Designing a minibinder against tRNA acetyltransferase TAN1

The starting design is a helical minibinder of 63 residues that rests its third and fourth helices against TAN1 from Thermococcaceae. All structures and outcomes here are computed, with each effect based on how a model rates the interface it predicts.

Target sequence, possibly a single domain: MVVLIVTCPPGREGDAILELEWALDRVRVRGTDWRGLLVVESSLPKSEAIERLKRFETQAIQRVVPLDLIVQASPEGIEAAALELMRDKTGTFAVRARVRGNKKLKGMELERKIGGAIVRAYGLRVNLTDPDWTLAIEVLGKKAGVGVLGRGEVLKFEVAD

Starting binder: SARERLLGEVAEDLVAGASAEDFLRRYPGVFTLMDVRRWLDRNGFPKEDIFTLSQRFKAARRQ

Folding the sequences together gives this model.
């Protein structure tokens, strides 16, 4: 089972939901307080969901962020999740954080703090433009999703009319 | 309607193996892949047919 954060153009949520249902078989889709933002649960394993989305011609989906861990939206909880996910990784990395509905956390501060923690713990090098690993942080209110993405697992799509 | 009837004919031809490239060339501004997929879905075609068609379109756009 995998949890996905999905973005689409505001107003295209219906089409995005249909595409997710066609690509991933059985899904549970939940709207959010933000237009063009969906929380999606799929029964597929993370790797299979990524592969199916990569092979599917999407027209209403902008981005898909697979999550490996869901924690409380606190610096400590997010750091612990990030260190767990990066423990066995080698090469370069970048942290990408998006924060919605939370006044205590700032995306750029999270990126610097979590990136620093990873460097201190494991000695990995930062590459902000072409990393081997992307550590994605998606804060939605009081919860945070954290995922690690290798090359080819960054799911960005061109939207068609 | 005539438009809905034509869309159905196009959609059925595509599932039967008609060229994705020919569709992209012939129907720009008239029908989208999303129009085709929605038609198939509401007319009871299996989701696997829609997925398979979508893969073919993905491959066609890479050219």
């Amino acid at each position: 089972m995998v949890v996905l954060i999905v973005t689409c153009p505001p107003g295209r949520e219906g089409d995005a939901i249909l595409e997710l249902e066609w690509a991933l078989d059985r899904v549970r889709v939940r709207g959010t307080d933000w237009r063009g933002l969906l929380v999606v649960e799929s029964s597929l394993p993370k790797s299979e969901a990524i592969e199916r989305l990569k092979r599917f011609e999407t027209q209403a989906i902008q981005r898909v962020v697979p999550l490996d861990l869901i924690v409380q939206a606190s610096p400590e909880g997010i750091e612990a999740a990030a260190l767990e996910l990066m423990r066995d990784k080698t090469g370069t990395f970048a942290v990408r954080a998006r924060v919605r509905g939370n006044k205590k956390l700032k995306g750029m501060e999270l990126e610097r703090k979590i990136g620093g923690a990873i460097v201190r713990a494991y000695g990995l090098r930062v590459n902000l433009t072409d990393p081997d690993w992307t550590l994605a942080i998606e804060v939605l209110g009081k919860k945070a999703g954290v995922g690690v993405l290798g090359r080819g697992e960054v799911l960005k799509f061109e939207v068609a009319d | 309607s005539a438009r809905e009837r034509l869309l159905g004919e196009v959609a059925e031809d595509l599932v039967a193996g008609a060229s994705a490239e020919d569709f992209l060339r012939r129907y720009p501004g008239v029908f989208t892949l999303m129009d085709v997929r929605r038609w198939l879905d509401r007319n009871g075609f299996p989701k696997e047919d829609i997925f398979t068609l979508s893969q073919r379109f993905k491959a066609a756009r890479r050219q």

The binder's Met34, Arg37, Asp41 and Ile50 gather around the target's Trp22, which sits on a helix with the acidic Asp15 and Glu19. The binder's fourth helix runs along the target's Arg52, Arg55 and Phe56 to the loop residue Glu57. Substitutions always refer to the binder, and each round is compared with the parent sequence, the best design up to that point.

Round 1. Binder Arg37, in the third helix, touches the target's Trp22 and Phe56, forms a salt bridge with Glu19 and hydrogen bonds to the Glu57 backbone. What does R37L do?

Prediction: It is expected to enhance affinity and joins the parent sequence. Leu37 touches only Trp22. Elsewhere, binder Lys47 gains bonds to the target's Asp25 and Leu24 backbone, and binder Ser54 hydrogen bonds to the Glu57 backbone. A compact nonpolar side chain may let the binder settle better around the tryptophan.

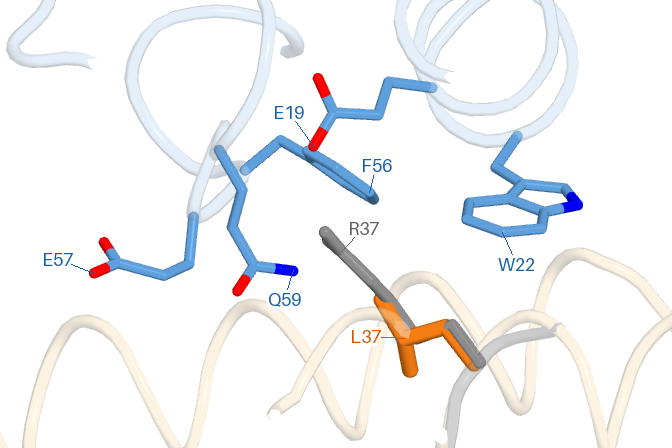
R37L near target Glu19, Trp22 and Phe56, with the old side chain gray, the new one orange and target residues blue. The close-ups each come from a single predicted structure, whose polar contacts are dashed; the description keeps to bonds found in a majority of the models.

Round 2. In the fourth helix, binder Ser54 lies against target Phe56 and bonds to the Glu57 backbone. How does S54K fare?

Prediction: Expected affinity is about unchanged, and the parent sequence stays. Lysine keeps both contacts and adds a hydrogen bond to target Gln59, but gains may be offset by lost packing at binder positions 33, 34 and 51.

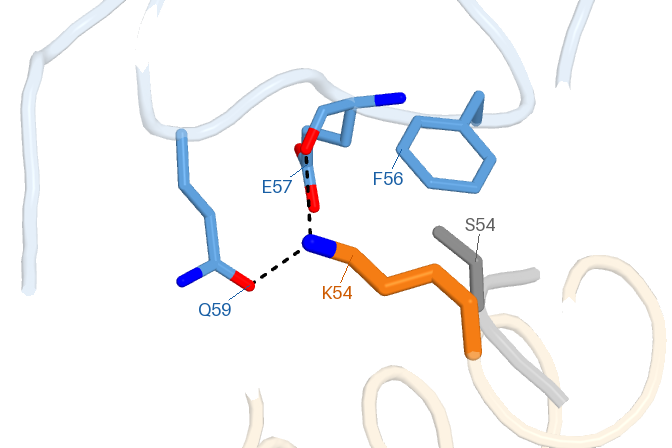
S54K beside target Phe56, Glu57 and Gln59.

Round 3. Binder Leu37 and Ile50 both touch target Trp22, while Arg62, in the binder's tail, grazes target Lys54. What follows from L37Y, I50E and R62W?

Prediction: The set is expected to reduce affinity sharply and is dropped. The model finds no reliable binding position. Extra bulk or a buried charge beside Trp22 could be responsible, though the effects cannot be separated.

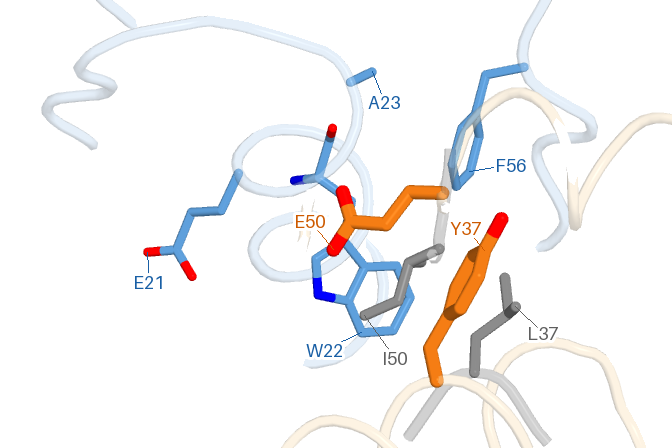
I50E and L37Y, laid onto the parent's pose, near target Trp22, Ala23 and Phe56.

Round 4. Binder Arg38 pairs with target Asp15. Binder Lys47 touches the target's Trp22, bonds to the Leu24 backbone and pairs with Asp25, though it lies near the like-charged Arg52. What about R38L with K47V?

Prediction: A large reduction in affinity is expected, with no dependable pose, and neither is kept. Removing two salt bridges at once is a plausible cause.

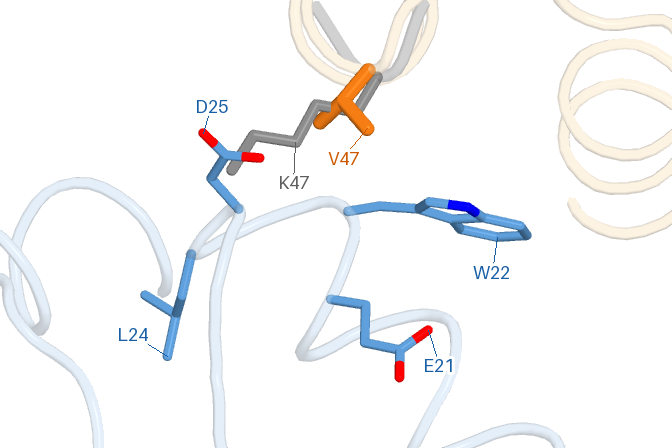
K47V near target Trp22, Leu24 and Asp25.

Round 5. Binder Asp41 hydrogen bonds to target Trp22, and Ser54 to the target's Glu57 backbone. Binder Lys58 lies along target Lys54, Arg55 and Glu57, bonding to the backbone of Lys54 and Phe56. How do D41S, S54D and K58E perform?

Prediction: They are expected to reduce affinity greatly and are discarded. The binder's placement becomes uncertain. Carboxylates cannot donate hydrogen bonds to backbone carbonyls and may repel Glu57, while serine may be too short to reach Trp22.

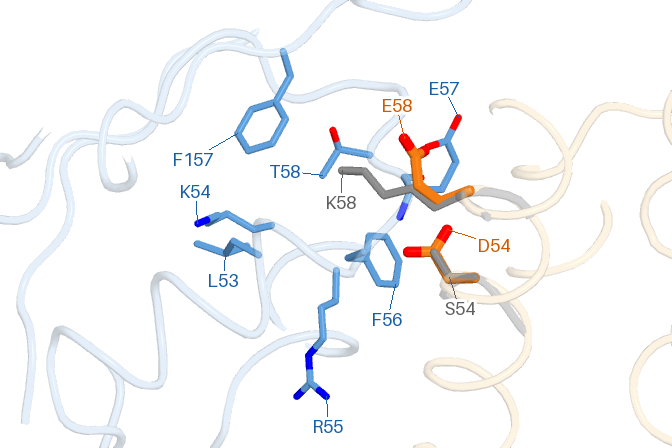
K58E and S54D, laid onto the parent's pose, beside target Lys54 through Glu57.

Round 6. Leu33, in the binder's third helix, rests on target Glu57 and Gln59. What is the effect of L33V?

Prediction: This substitution is expected to reduce affinity, so leucine stays. The shorter valine reaches only Gln59, and the lost Glu57 contact probably matters in this parent sequence.

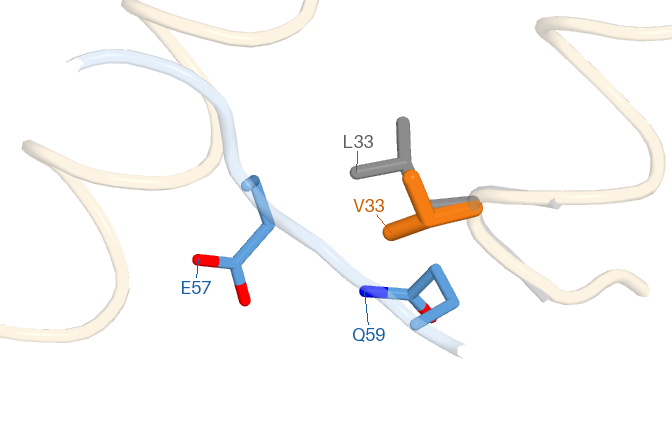
L33V next to target Glu57 and Gln59.

Round 7. Binder Lys47, in the fourth helix, contacts the target's Trp22, Leu24 backbone and Asp25. What happens with K47L?

Prediction: Affinity is expected to fall steeply, and lysine is retained. Leucine touches Trp22 and Asp25 but can form neither the salt bridge nor the backbone hydrogen bond, and binder Asp41 loses its bond to Trp22. The charged amino group appears important here, consistent with round 4.

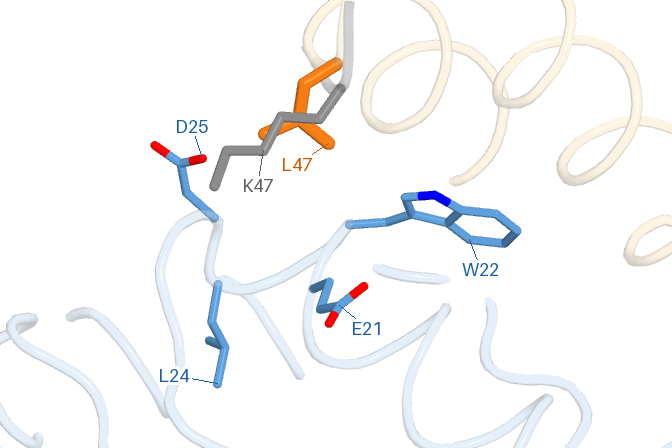
K47L near target Trp22, Leu24 and Asp25.

Round 8. Binder Leu33 touches target Glu57 and Gln59, and binder Arg61 forms a salt bridge with Glu57. How do L33P and R61Q fare together?

Prediction: The pair is expected to reduce affinity substantially and is set aside. Both new residues contact Gln59 but not Glu57, and binder Lys47 loses touch with target Trp22 and Leu24. The missing salt bridge or proline's strain on the helix may shift the binder.

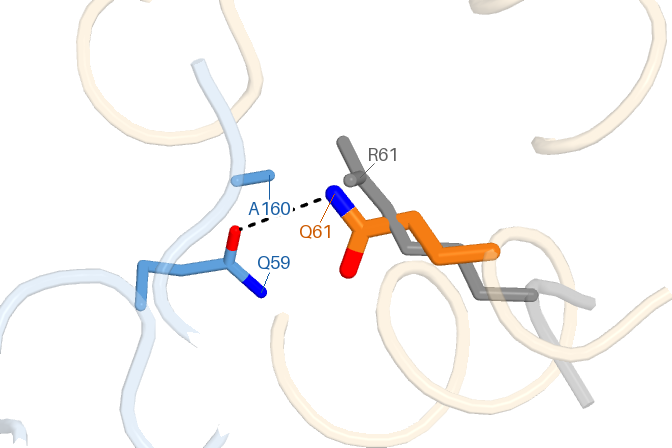
R61Q, with the old binder laid onto the new pose, near target Gln59 and Ala160.

Round 9. Binder Leu37 leans on target Trp22, and Arg38 pairs with target Asp15. What do L37Q and R38H bring?

Prediction: Much lower affinity is expected, so neither is adopted. Both residues touch Trp22, with Gln37 hydrogen bonding to target Gln59 and His38 to Asp15. These bonds may not make up for a lost salt bridge and a less hydrophobic neighbor for the tryptophan.

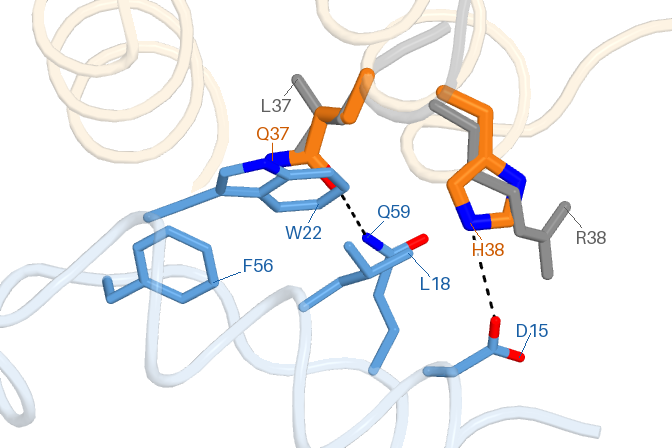
R38H and L37Q near target Asp15, Trp22 and Gln59.

Round 10. Binder Gln55 lies against target Arg55, while binder Phe57 and Arg62 only brush target Glu57 and Lys54, respectively. What comes of Q55Y, F57N and R62E?

Prediction: They are expected to reduce affinity markedly, and the parent sequence stands. Tyr55 still touches Arg55, Asn57 hydrogen bonds to Glu57, and Glu62 makes no lasting contact. Binder Leu33 and Lys58 lose some packing, but the contacts do not readily explain so large a drop.

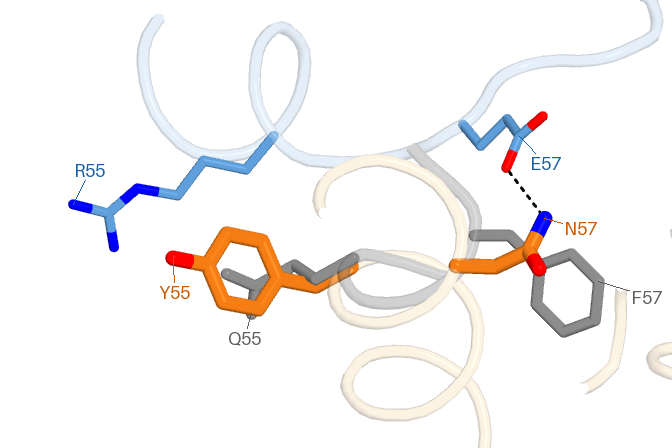
Q55Y and F57N beside target Arg55 and Glu57.

Round 11. Binder Ile50 touches target Trp22, and binder Lys58 bonds to the backbone of target Lys54 and Phe56. How does I50M with K58D turn out?

Prediction: A severe loss of affinity is expected, no convincing complex emerges, and both are dropped. As in round 5, an acid at position 58 may suit the carbonyls and Glu57 poorly, although methionine could also contribute.

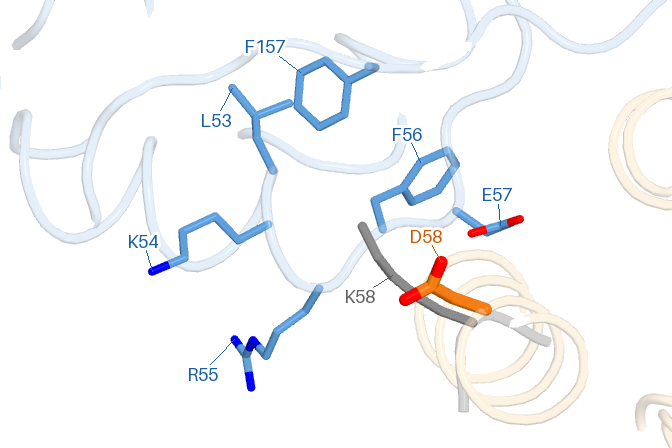
K58D, laid onto the parent's pose, near target Lys54 through Glu57.

Round 12. Binder Arg38 forms a salt bridge with target Asp15, and binder Gln55 touches target Arg55. What do R38K and Q55V do?

Prediction: Together they are expected to enhance affinity, and both enter the parent sequence. Lys38 keeps the salt bridge and picks up target Leu18, which binder Met34 releases. Val55 still touches Arg55. Lysine may combine charge and packing well here, but either substitution could supply the gain.

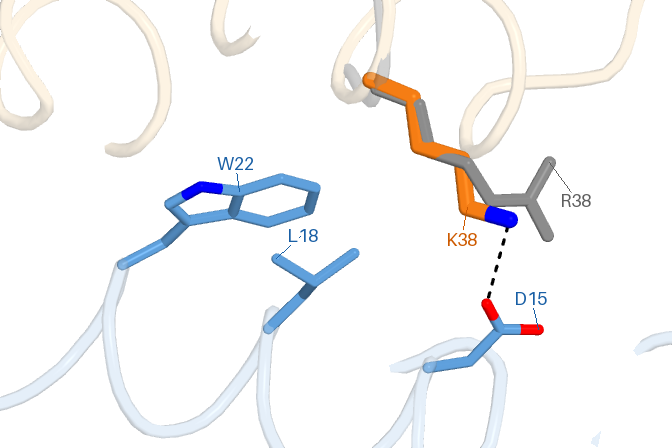
R38K near target Asp15, Leu18 and Trp22.

Round 13. Binder Met34 nestles among target Asp15, Glu19, Trp22 and Gln59, and binder Ile50 also meets Trp22. What is the result of M34E with I50L?

Prediction: These are expected to reduce affinity heavily and are not kept. No trustworthy pose is found. Glutamate between two target acids is the likelier culprit, though leucine is not tested alone.

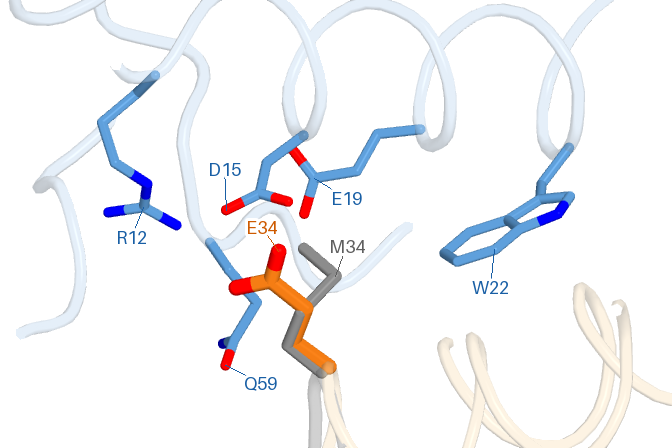
M34E, laid onto the parent's pose, near target Asp15, Glu19 and Trp22.

Round 14. Binder Lys38 contacts target Asp15 and Leu18, binder Phe51 covers target Ala23, Arg52, Arg55 and Phe56, and binder Arg61 pairs with target Glu57. How do K38R, F51P and R61Q fare?

Prediction: Expected affinity falls a long way, the pose is unresolved, and all are discarded. Arginine served at position 38 earlier, so suspicion falls on the lost Glu57 salt bridge and on proline, which removes a broad aromatic contact and may disrupt the helix.

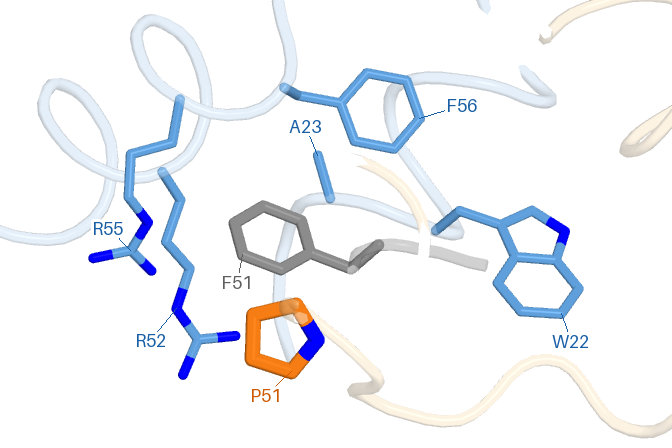
F51P near target Ala23, Arg52, Arg55 and Phe56.

Round 15. Phe45 sits in a binder loop with no stable target contact. What does F45Y do?

Prediction: It is expected to leave affinity much the same and is not adopted. Tyrosine also stays clear of the target, so its hydroxyl presumably has little to offer.

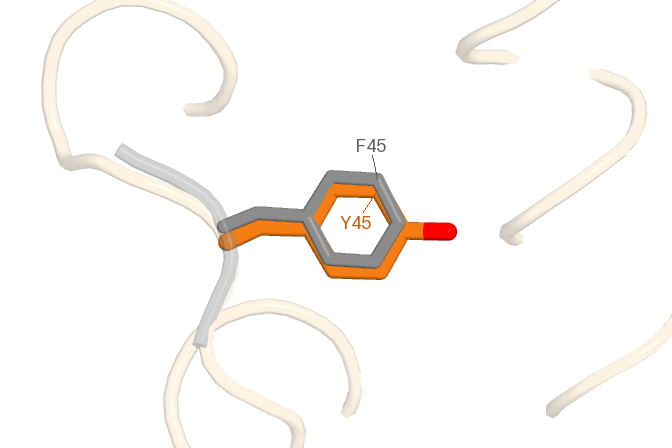
F45Y, with no target residue close enough to be drawn.

Round 16. Binder Leu33 touches target Glu57 and Gln59, binder Thr52 has no regular target partner, and binder Ser54 contacts target Phe56 and the Glu57 backbone. What about L33V, T52D and S54K?

Prediction: The trio is expected to enhance affinity and is carried forward. Lys54 bonds to the backbone of both Phe56 and Glu57 and touches Phe56 and Gln59. Val33 meets only Gln59, Asp52 has no steady target contact, and binder Thr32 reaches target Asp161. Alone in an earlier parent, L33V was unfavorable and S54K neutral, so context seems to matter. Perhaps valine leaves room for lysine, though Asp52 or the round 12 substitutions may contribute.

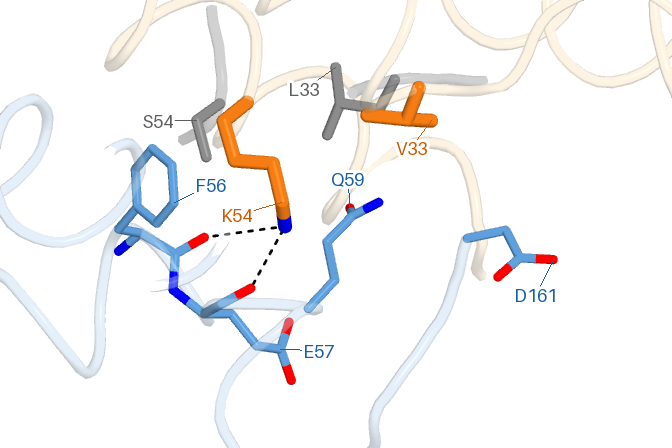
S54K and L33V near target Phe56, Glu57 and Gln59.

Round 17. Thr32, in a binder loop, touches target Asp161. What is the effect of T32K?

Prediction: Little change in affinity is expected, and threonine remains. Lysine touches Asp161 without forming a salt bridge, perhaps because this end of the target chain is mobile.

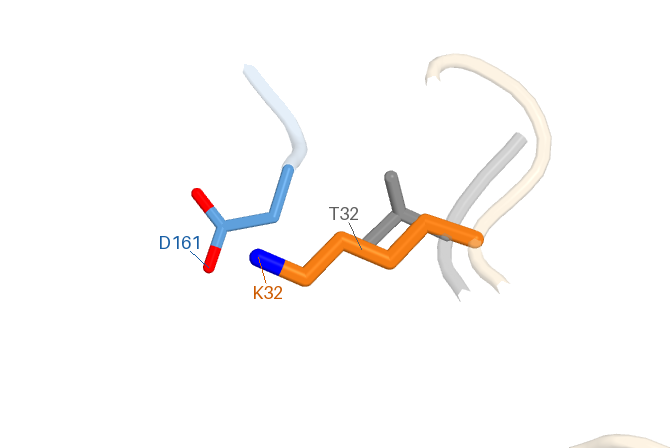
T32K beside target Asp161.

Round 18. Binder Ile50 meets target Trp22, and binder Phe51 spans target Ala23, Arg52, Arg55 and Phe56. Binder Lys58 touches target Glu57 and bonds to the backbone of target Lys54 and Arg55. How do I50F, F51V and K58N perform?

Prediction: They are expected to reduce affinity considerably and are dropped. Phe50 still touches Trp22, Val51 reaches only Trp22 and Phe56, and Asn58 bonds to the Arg55 and Phe56 backbone. Binder Asp52 gains a salt bridge with target Arg55, but binder Lys47 loses its bonds to target Leu24 and Asp25. That loss and the smaller footprint at position 51 may explain the drop.

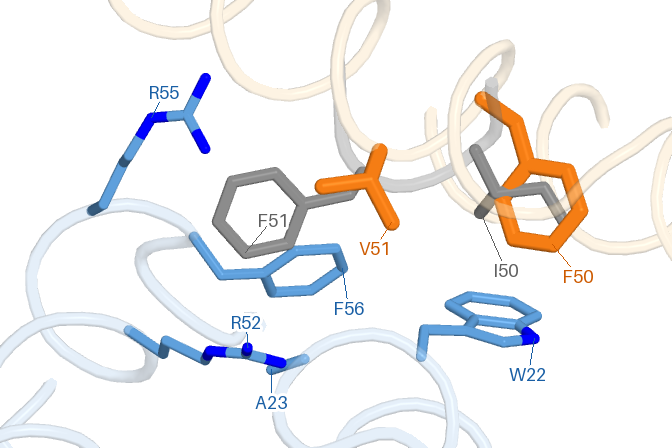
F51V and I50F near target Trp22, Ala23 and Phe56.

The best design is the one from round 16, carrying L33V, R37L, R38K, T52D, S54K and Q55V. It has a confidently modelled interface and is expected to bind far more strongly than the starting design.

Final sequence: SARERLLGEVAEDLVAGASAEDFLRRYPGVFTVMDVLKWLDRNGFPKEDIFDLKVRFKAARRQ

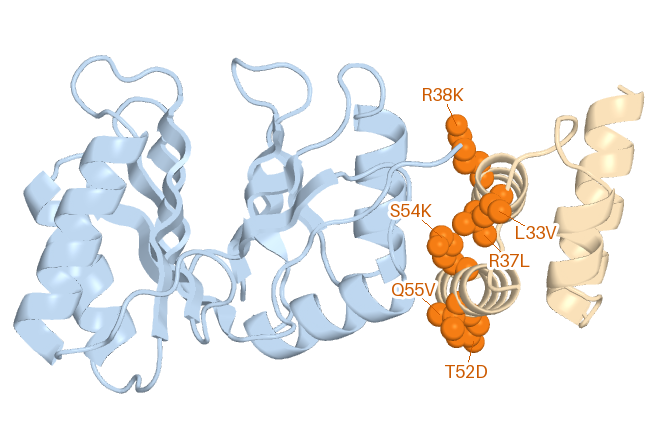
The final complex, with the target pale blue, the binder pale orange and side chains that differ from the start as orange spheres.

For this target, the predictions favor surrounding Trp22 with nonpolar binder residues (Met34, Leu37 and Ile50) plus a hydrogen bond from Asp41, while the binder's aromatic Phe51 covers target Ala23 and Phe56. They favor positive charges on either side, with binder Lys38 facing target Asp15 and binder Lys47 facing Asp25. Along the target backbone from Lys54 to Glu57 they favor long hydrogen bond donors, namely the binder's Lys58 and, in company with Val33 and Asp52, its own Lys54. Binder positions 32 and 45 tolerate the substitutions tried.

The predictions argue against a nonpolar residue at binder position 47. Less certainly, since these changes come in groups, they disfavor acids at 34, 50, 54 and 58, prolines in the contacting helices, a small side chain at 51 and loss of the positive charge at 38.